The target is an acyl-CoA thioesterase-like C-terminal domain-containing protein from Streptomyces.

Target sequence: MLRRRRRPARAARGPGSSAIADRLWLKLDPSTLGWALGQPSGKGEMRAWFGLADGRDADPLSLLLAVDALPPTAFEMGLSGWVPTIELTVHVRAKPAPGPLRVAITTRNLAGGFLEEDAEVWDSADRLVAQSRQLARARLR

Starting minibinder: LLFTFEEQIERALARVLENGGDIVHQQFIFYGDAAEVPLEPFEEVAEIVREELLAGADPDGEYEVTFDLEYDEEAGVVTITVVKRLVRAAQ

Predicted complex (target, then binder):
Amino acid sequence: MLRRRRRPARAARGPGSSAIADRLWLKLDPSTLGWALGQPSGKGEMRAWFGLADGRDADPLSLLLAVDALPPTAFEMGLSGWVPTIELTVHVRAKPAPGPLRVAITTRNLAGGFLEEDAEVWDSADRLVAQSRQLARARLR
Amino acid sequence: LLFTFEEQIERALARVLENGGDIVHQQFIFYGDAAEVPLEPFEEVAEIVREELLAGADPDGEYEVTFDLEYDEEAGVVTITVVKRLVRAAQ
């Protein structure tokens, strides 16, 4: 226990690791998947259901994962490259009720070489339990 | 296996570890009953993350990582701030 906690498996669990992906489940709203088929909508919007793969109820820490679990809205804006994050702030407003979460992320502005991505997380009781804003540098060709 | 408390924290901090660039700033702010999170695991994981960055070679150069935890008793708010900043670029 202590050795695993004191030595995070970062090197073994880097970008090629599937361990985190096995711990979460994510069901993307098909109406927001046009970008994956080469047909981005340009609306800068994505939605998904989110939960823990082992069936455990989400807690306030799970909300930190939920706000950043979806593919970036930059893909819906037609950007295909990596978009470096400069700042991410997450407001965890309440302990979520049991059950799956609903996540919606949006980008409304691409200006001055920057874009934002806003996230909202709603619990099974229809309460807004978390929200976030991320500012990223847009890399245009 | 269960997705442990510590593993959720590690994943939440992964953006600091995995993002490139000059500055990455993350803030987690917990309100109300959500602010009753245990704080010791955040401090423990942040130290592990800092040790990993110091032990590894980074092709971009030398980074500084700061971790700050603040409890505002009047507001009942916990704020956790993590900053990774490039302090000396590689040649």
């Amino acid at each position: 226990m202590l050795r695993r906690r004191r030595r995070p498996a970062r090197a073994a669990r880097g970008p090629g690791s599937s361990a985190i992906a096995d711990r979460l489940w994510l069901k993307l709203d098909p109406s927001t998947l046009g970008w994956a088929l080469g047909q981005p909508s340009g609306k800068g919007e994505m939605r998904a259901w989110f939960g823990l793969a082992d069936g455990r109820d989400a807690d306030p820490l799970s909300l930190l994962l939920a706000v950043d679990a979806l593919p970036p809205t930059a893909f819906e804006m037609g950007l295909s490259g990596w978009v470096p994050t400069i700042e991410l702030t997450v407001h965890v407003r309440a302990k979520p009720a049991p059950g799956p979460l609903r996540v919606a992320i949006t980008t409304r502005n691409l200006a001055g070489g920057f874009l934002e991505e806003d996230a909202e997380v709603w619990d099974s009781a229809d309460r807004l339990v978390a929200q976030s804003r991320q500012l990223a540098r847009a890399r245009l060709r | 296996l269960l997705f442990t408390f510590e593993e959720q924290i590690e994943r939440a901090l992964a953006r600091v570890l995995e993002n490139g660039g000059d500055i990455v700033h993350q803030q987690f702010i917990f309100y109300g009953d959500a602010a009753e999170v245990p704080l010791e695991p955040f401090e423990e994981v942040a130290e592990i993350v800092r040790e990993e960055l110091l032990a590894g070679a980074d092709p971009d150069g030398e980074y500084e990582v700061t971790f700050d935890l603040e409890y505002d008793e009047e507001a009942g708010v916990v704020t956790i701030t993590v900053v990774k900043r490039l302090v000396r670029a590689a040649q």

Every structure and every effect on binding described here is computed, not measured.

## Mutant 1: F3R

Q: Is the F3R mutant predicted to bind the target less well than the starting design?

A: Yes, less well. The binder's F3, in the loop before its first helix, rests against the target's I20, R23, L24 and L65, while its backbone hydrogen-bonds to the target's D54 and R56. Arginine keeps only a glancing contact with R56, and the binder shifts. A positive charge probably suits this largely hydrophobic pocket poorly, especially with target arginines at its edge. The starting design remains the incumbent, the best so far.

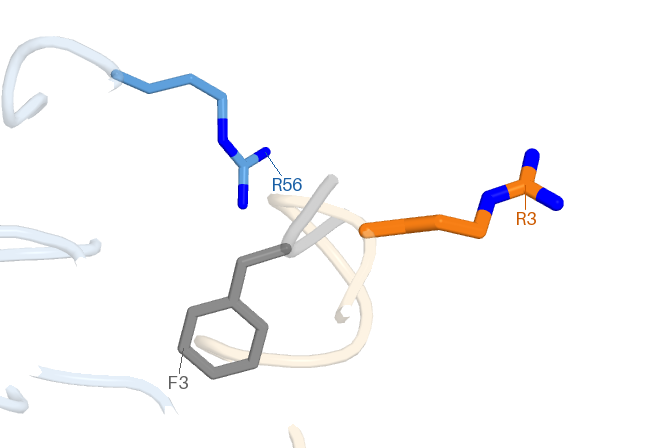
F3R near the target's R56, with the old binder laid onto the new pose; in the close-ups the old side chain is gray, the new one orange and target residues blue. Only one of the repeated predictions is pictured each time, with dashes for its possible hydrogen bonds; the discussion ignores those that don't recur across predictions.

## Mutant 2: I48T

Q: Does I48T compromise predicted binding relative to the incumbent?

A: No, it roughly matches it. Position 48 lies in the binder's second helix, where neither isoleucine nor the smaller, polar threonine makes lasting contact with the target. Elsewhere, the binder's H25 and V37 lose their packing against the target's E87 and P60, respectively, at no evident cost. The edit is not kept.

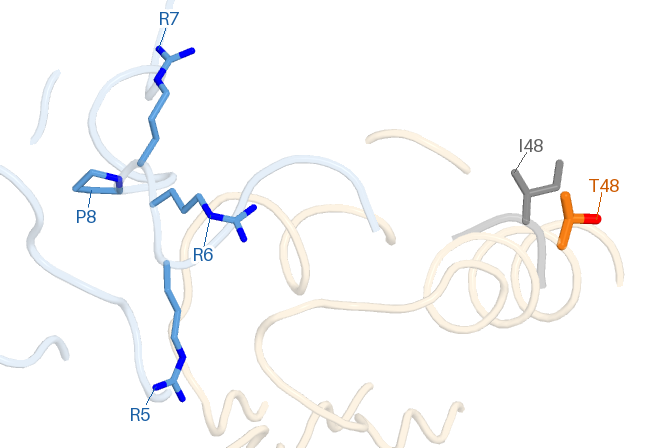
I48T, shown with the target's R5, R6, R7 and P8.

## Mutant 3: L17F/I48L

Q: Is L17F/I48L expected to be harmful or helpful?

A: Neither, apparently. Residue 17, in the binder's first helix, only grazes the target's R10 as either leucine or phenylalanine. The new L48 brushes the target's L2 and R7, and the binder's E44 also picks up packing against that L2. These peripheral contacts with the target's N-terminal stretch seem to add little, and the incumbent stands.

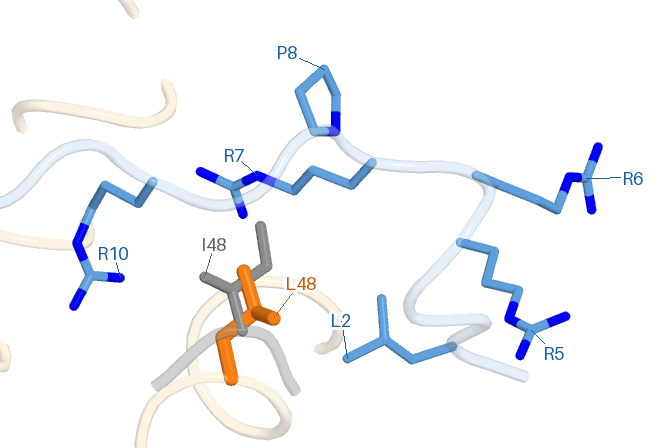
I48L, shown with the target's L2, R5 to P8, and R10.

## Mutant 4: E18S/H25K

Q: How does E18S/H25K change predicted affinity for the target?

A: It probably raises it. The binder's residue 18, in the first helix, has no persistent target contact before or after. Residue 25 belongs to the binder's first strand, which pairs with a target strand. Both histidine and lysine there make backbone hydrogen bonds to the target's I86 and L88 and lie against its E87.

A lysine may complement that glutamate's negative charge, but no salt bridge appears, so the contacts do not explain the gain. Nor can the credit be assigned to either edit alone. Both are carried forward in the new incumbent.

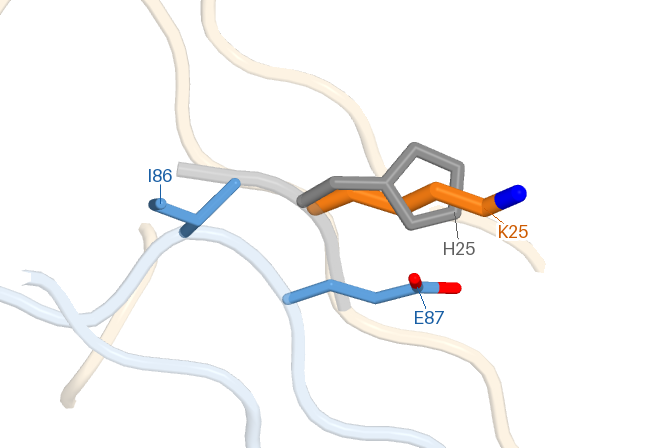
H25K beside the target's I86 and E87.

## Mutant 5: Q26L

Q: With Q26L, is modelled binding tightened or loosened?

A: Loosened, by the look of it. Both side chains at this position in the binder's pairing strand pack against the target's L88, so a hydrophobic residue might seem a natural fit. Yet the binder shifts. Its V16 and F30 gain contacts with the target's T85 and L61, respectively, while its R15 stops packing on T85 and its E36 loses a salt bridge to the target's K95. The cost may lie in this repositioning, and Q26 stays.

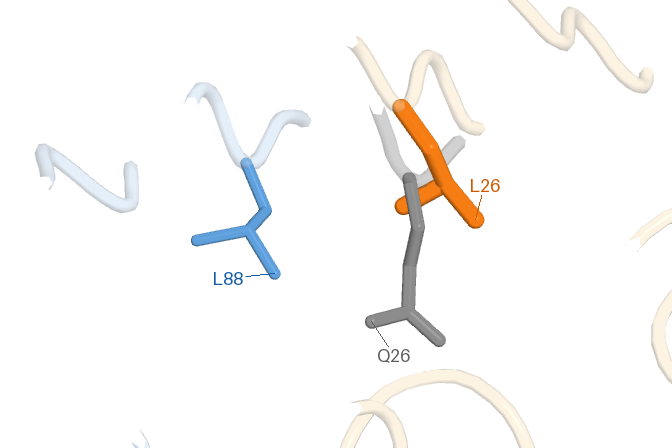
Q26L beside the target's L88.

## Mutant 6: Q27W/I29W

Q: Could you check whether Q27W/I29W gives the target a stronger predicted partner than the incumbent?

A: No, a much weaker one. The binder's Q27 and I29 pair through their backbones with the target's L88, V90 and V92, and Q27 also packs on its T89. The tryptophans preserve all this and add more: W27 packs against and hydrogen-bonds to the target's E87, and W29 leans on its H91.

However, the binder moves, and its F3, Q8 and R11 all lose the target's L65, although its A12 now reaches that leucine. Added bulk on the strand plausibly disturbs the seating of the first helix, though the two edits cannot be separated. Neither is kept.

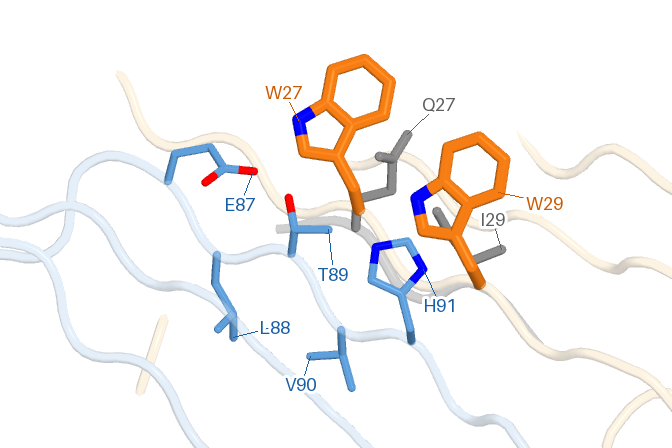
Q27W/I29W along the target's strand from E87 to H91.

## Mutant 7: F3M

Q: Is the F3M mutant expected to bind less well than the incumbent?

A: No, about as well. Methionine retains the phenylalanine's packing against the target's I20, R23 and L65 and its backbone hydrogen bond to R56, missing only L24. Set beside F3R, this suggests that the pocket needs a sizeable nonpolar side chain, which need not be aromatic. With no clear gain, F3 stays.

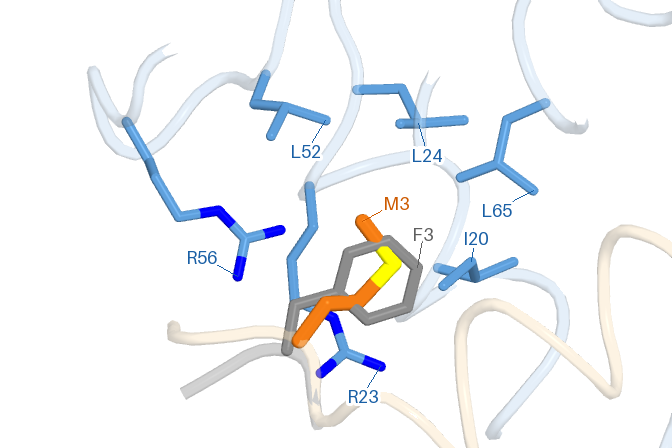
F3M among the target's I20, R23, L24, L52, R56 and L65.

## Mutant 8: L1Q/E7Y

Q: Does L1Q/E7Y compromise binding in the model?

A: Yes, it does. The binder's L1 has no regular target contact, whereas Q1 packs against the target's L52 and D59 and hydrogen-bonds to its R56, D57 and D59. In the first helix, the binder's E7 gives up salt bridges with the target's R6 and R23, and the tyrosine lies against the target's I20 and L65 instead.

The binder shifts, its L2 and F3 lose their backbone hydrogen bonds to the target's R23 and R56, and F3 leaves L65. The new contacts apparently fail to repay these losses, and both edits are dropped.

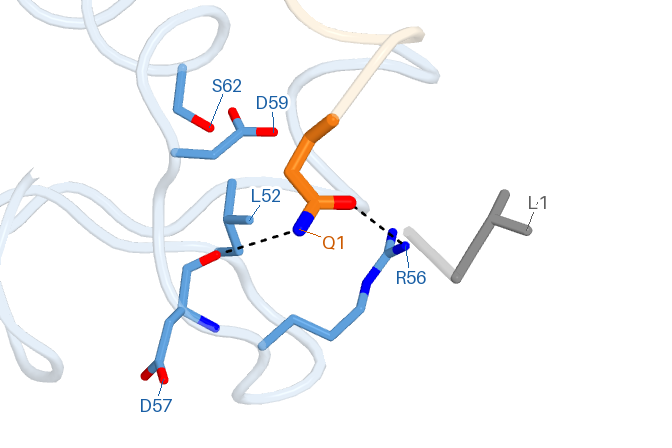
L1Q with the target's L52, R56, D57, D59 and S62, the old binder laid onto the new pose.

## Mutant 9: Q8L/F28W

Q: Is Q8L/F28W predicted to be harmful or helpful?

A: Harmful, apparently. Each new side chain keeps its predecessor's partners: the target's L61 and L65 for residue 8 in the binder's first helix, and the target's L64 and V90 for residue 28 in its strand. Still, the binder repositions. Its F3 loses the hydrogen bond to the target's R56, and its A12 and R15 stop packing on the target's L64 and T85, despite new contacts from the binder's L2. This surface may be sensitive to side-chain shape, but either edit could be responsible. The incumbent is unchanged.

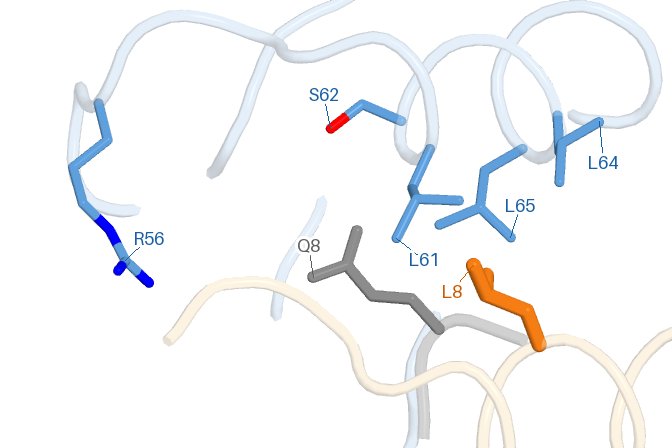
Q8L with the target's R56, L61, S62, L64 and L65.

## Mutant 10: F3M/Q8L

Q: What does F3M/Q8L do to computed affinity?

A: It probably lowers it. The binder shifts, leaving its M3 with just a light touch on the target's R23 where F3 filled the pocket. The binder's L8 keeps the target's L65 but loses L61. Since F3M alone is tolerated in the same incumbent, suspicion falls on Q8L or on the combination. Neither edit is adopted.

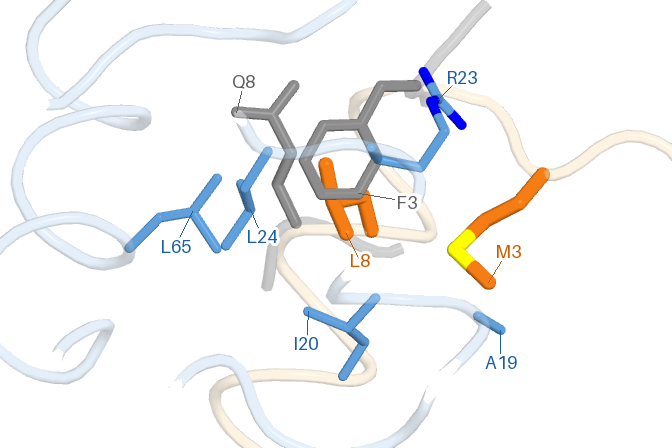
F3M/Q8L with the target's A19, I20, R23, L24 and L65, the old binder laid onto the new pose.

## Mutant 11: I29T

Q: Does I29T tighten or loosen predicted binding?

A: It seems to loosen it. Threonine makes the same backbone hydrogen bonds to the target's V90 and V92 as isoleucine, and the only loss is the packing of the binder's Q27 against the target's T89. Both side chains are beta-branched and suit a strand, so isoleucine's larger nonpolar surface may help support its neighbours. The contacts offer little further explanation, and I29 stays.

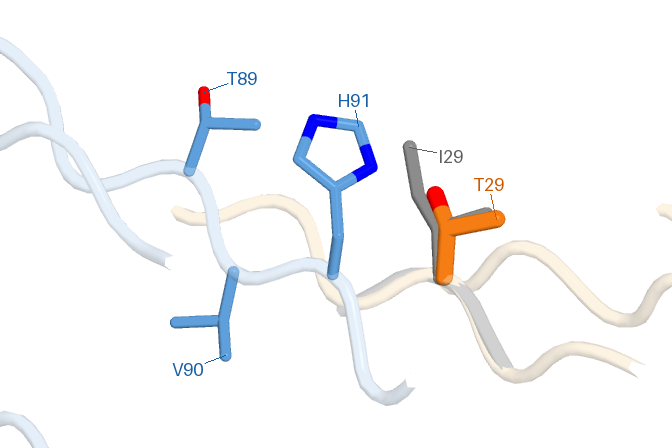
I29T beside the target's T89, V90 and H91.

## Mutant 12: E7H

Q: Would E7H give the target a stronger partner than the incumbent, going by the prediction?

A: No, a weaker one. Like tyrosine earlier, histidine trades the salt bridges with the target's R6 and R23 for packing against its I20 and L65. Again the binder shifts, its L2 and F3 lose their backbone hydrogen bonds, and F3 comes off L65. This single edit reproduces much of the L1Q/E7Y pattern, suggesting that the glutamate's charge helps position the binder's N-terminal end, or that a ring here crowds F3. E7 is retained.

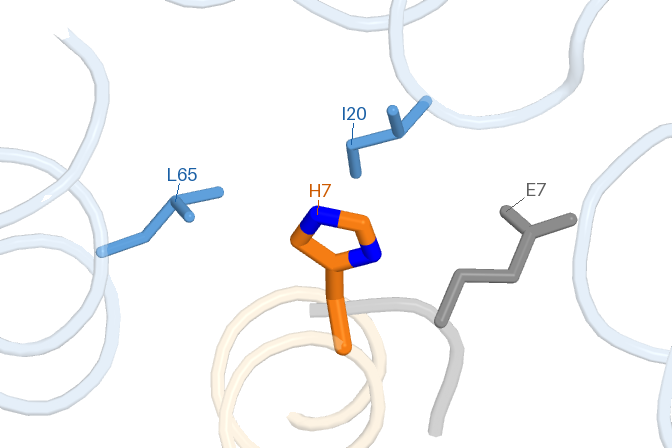
E7H with the target's I20 and L65, the old binder laid onto the new pose.

## Mutant 13: Q8H

Q: Does the Q8H mutant bind less well than the incumbent in the model?

A: Yes, far less well. The binder's Q8 spans the target's L61 and L65, but histidine touches only L61. As the binder moves, its F3 loses both the target's L65 and the hydrogen bond to R56, and its R15 stops packing on the target's T85. Together with the two Q8L mutants, this suggests that slender, flexible glutamine fits where a ring or a branched side chain does not. Q8 stays.

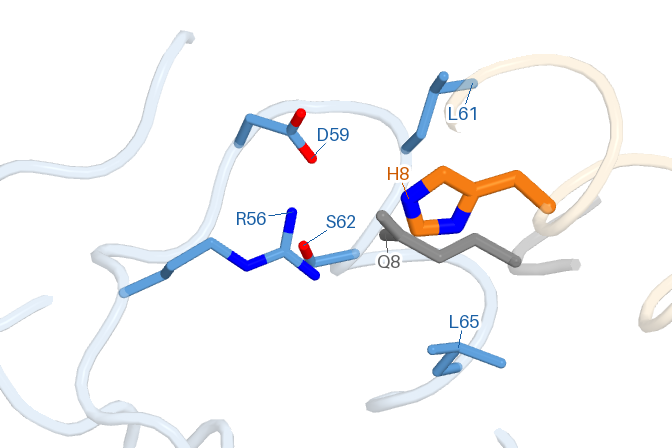
Q8H with the target's R56, D59, L61, S62 and L65.

## Mutant 14: A12S/R15E

Q: Is A12S/R15E expected to compromise binding?

A: Yes, severely. In the binder's first helix, A12 sits against the target's L64, while R15 forms a salt bridge with the target's D68 and packs on its T85. Neither replacement keeps a stable target contact, and the binder adopts a different pose. Glutamate would be expected to repel D68, and serine brings a hydroxyl to a nonpolar contact, but their shares of the loss are unknown. Both are discarded.

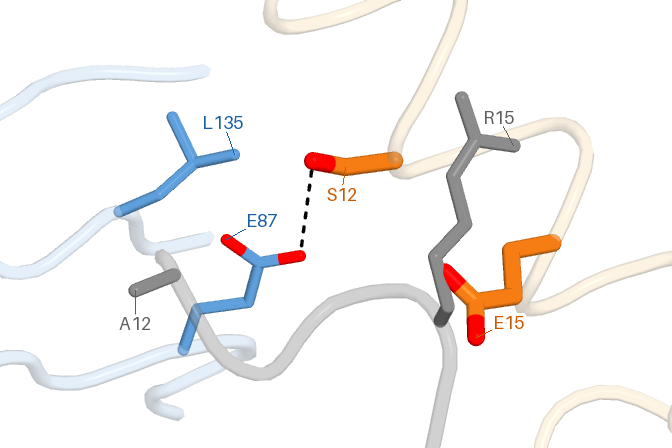
A12S/R15E with the target's E87 and L135, the old binder laid onto the new pose.

## Mutant 15: F5K

Q: Is F5K harmful or helpful to predicted binding?

A: Helpful, apparently. At the start of the binder's first helix, lysine packs against the target's L61 just as phenylalanine does, presumably through the hydrocarbon part of its side chain. Farther off, the binder's N19 gains a hydrogen bond to the backbone of the target's T85. The lysine's charge may suit the target's nearby D59, but no salt bridge is seen, so the reason remains uncertain. F5K joins E18S/H25K in the incumbent.

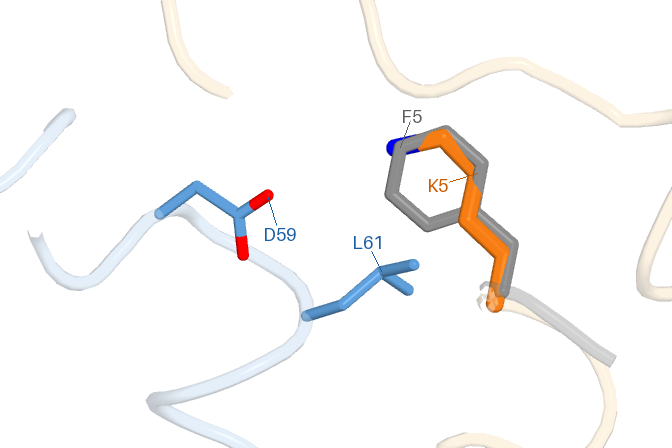
F5K near the target's D59 and L61.

## Mutant 16: F3M

Q: How does F3M change predicted affinity now that the incumbent carries F5K?

A: It probably leaves it about the same. Methionine keeps the target's I20, R23 and L24 and the backbone hydrogen bond to R56, this time missing L65. The binder's L2 gains packing on the target's R56, while its R15 loses a hydrogen bond to the target's Q134. Methionine again looks like an adequate substitute, but F3 is kept.

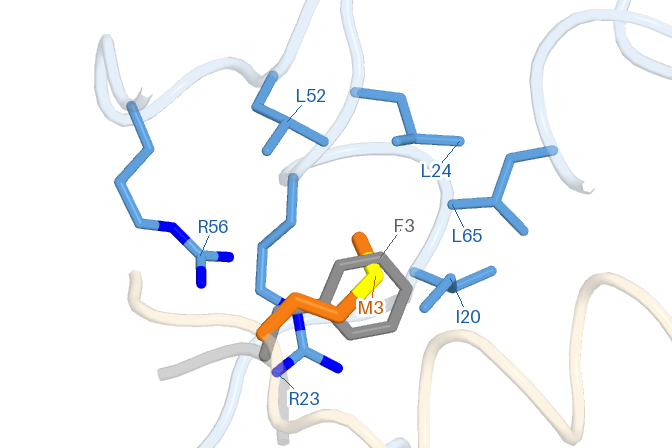
F3M in the F5K background, among the target's I20, R23, L24, L52, R56 and L65.

## The final design

The best design overall carries F5K/E18S/H25K. It is predicted to bind far better than the starting design, and its interface is modelled with confidence.

Final sequence: LLFTKEEQIERALARVLSNGGDIVKQQFIFYGDAAEVPLEPFEEVAEIVREELLAGADPDGEYEVTFDLEYDEEAGVVTITVVKRLVRAAQ

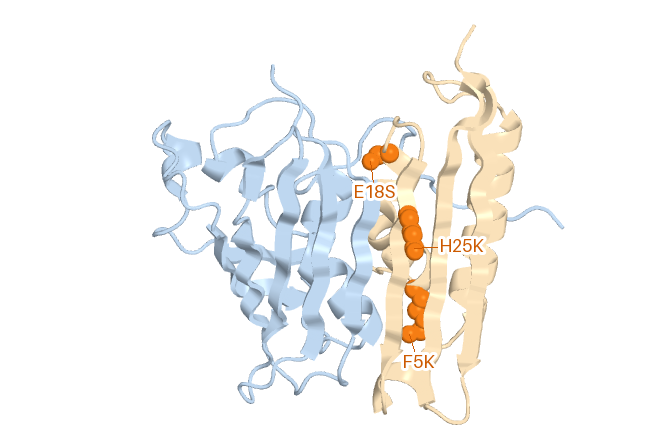
The final complex, with the target pale blue, the binder pale orange and the side chains that differ from the start as orange spheres.

## What this target wants

The predictions favor a binder that pairs a strand with the target's I86 to V92, through binder residues 25, 27, 29 and 31, while covering the target's hydrophobic P60, L61, L64 and L65. The binder's A12, F28, F30 and F42 supply much of that cover. Along the strand, the favored design has K25, Q26, Q27 and I29.

At the binder's N-terminal end, the predictions favor phenylalanine or methionine at position 3, lysine over phenylalanine at 5, and glutamine at 8. They also favor keeping the charges matched, with the binder's E7 facing the target's R23 and the binder's R15 facing the target's D68. Binder positions 17 and 48 appear tolerant.

The changes to avoid, by these predictions, are arginine at 3, rings at 7, histidine or leucine at 8, leucine at 26, threonine at 29, and the pairs Q27W/I29W and A12S/R15E. Extra local contacts tend not to pay when they come with a shift that loosens the binder's modelled hold around the target's R56 and L65.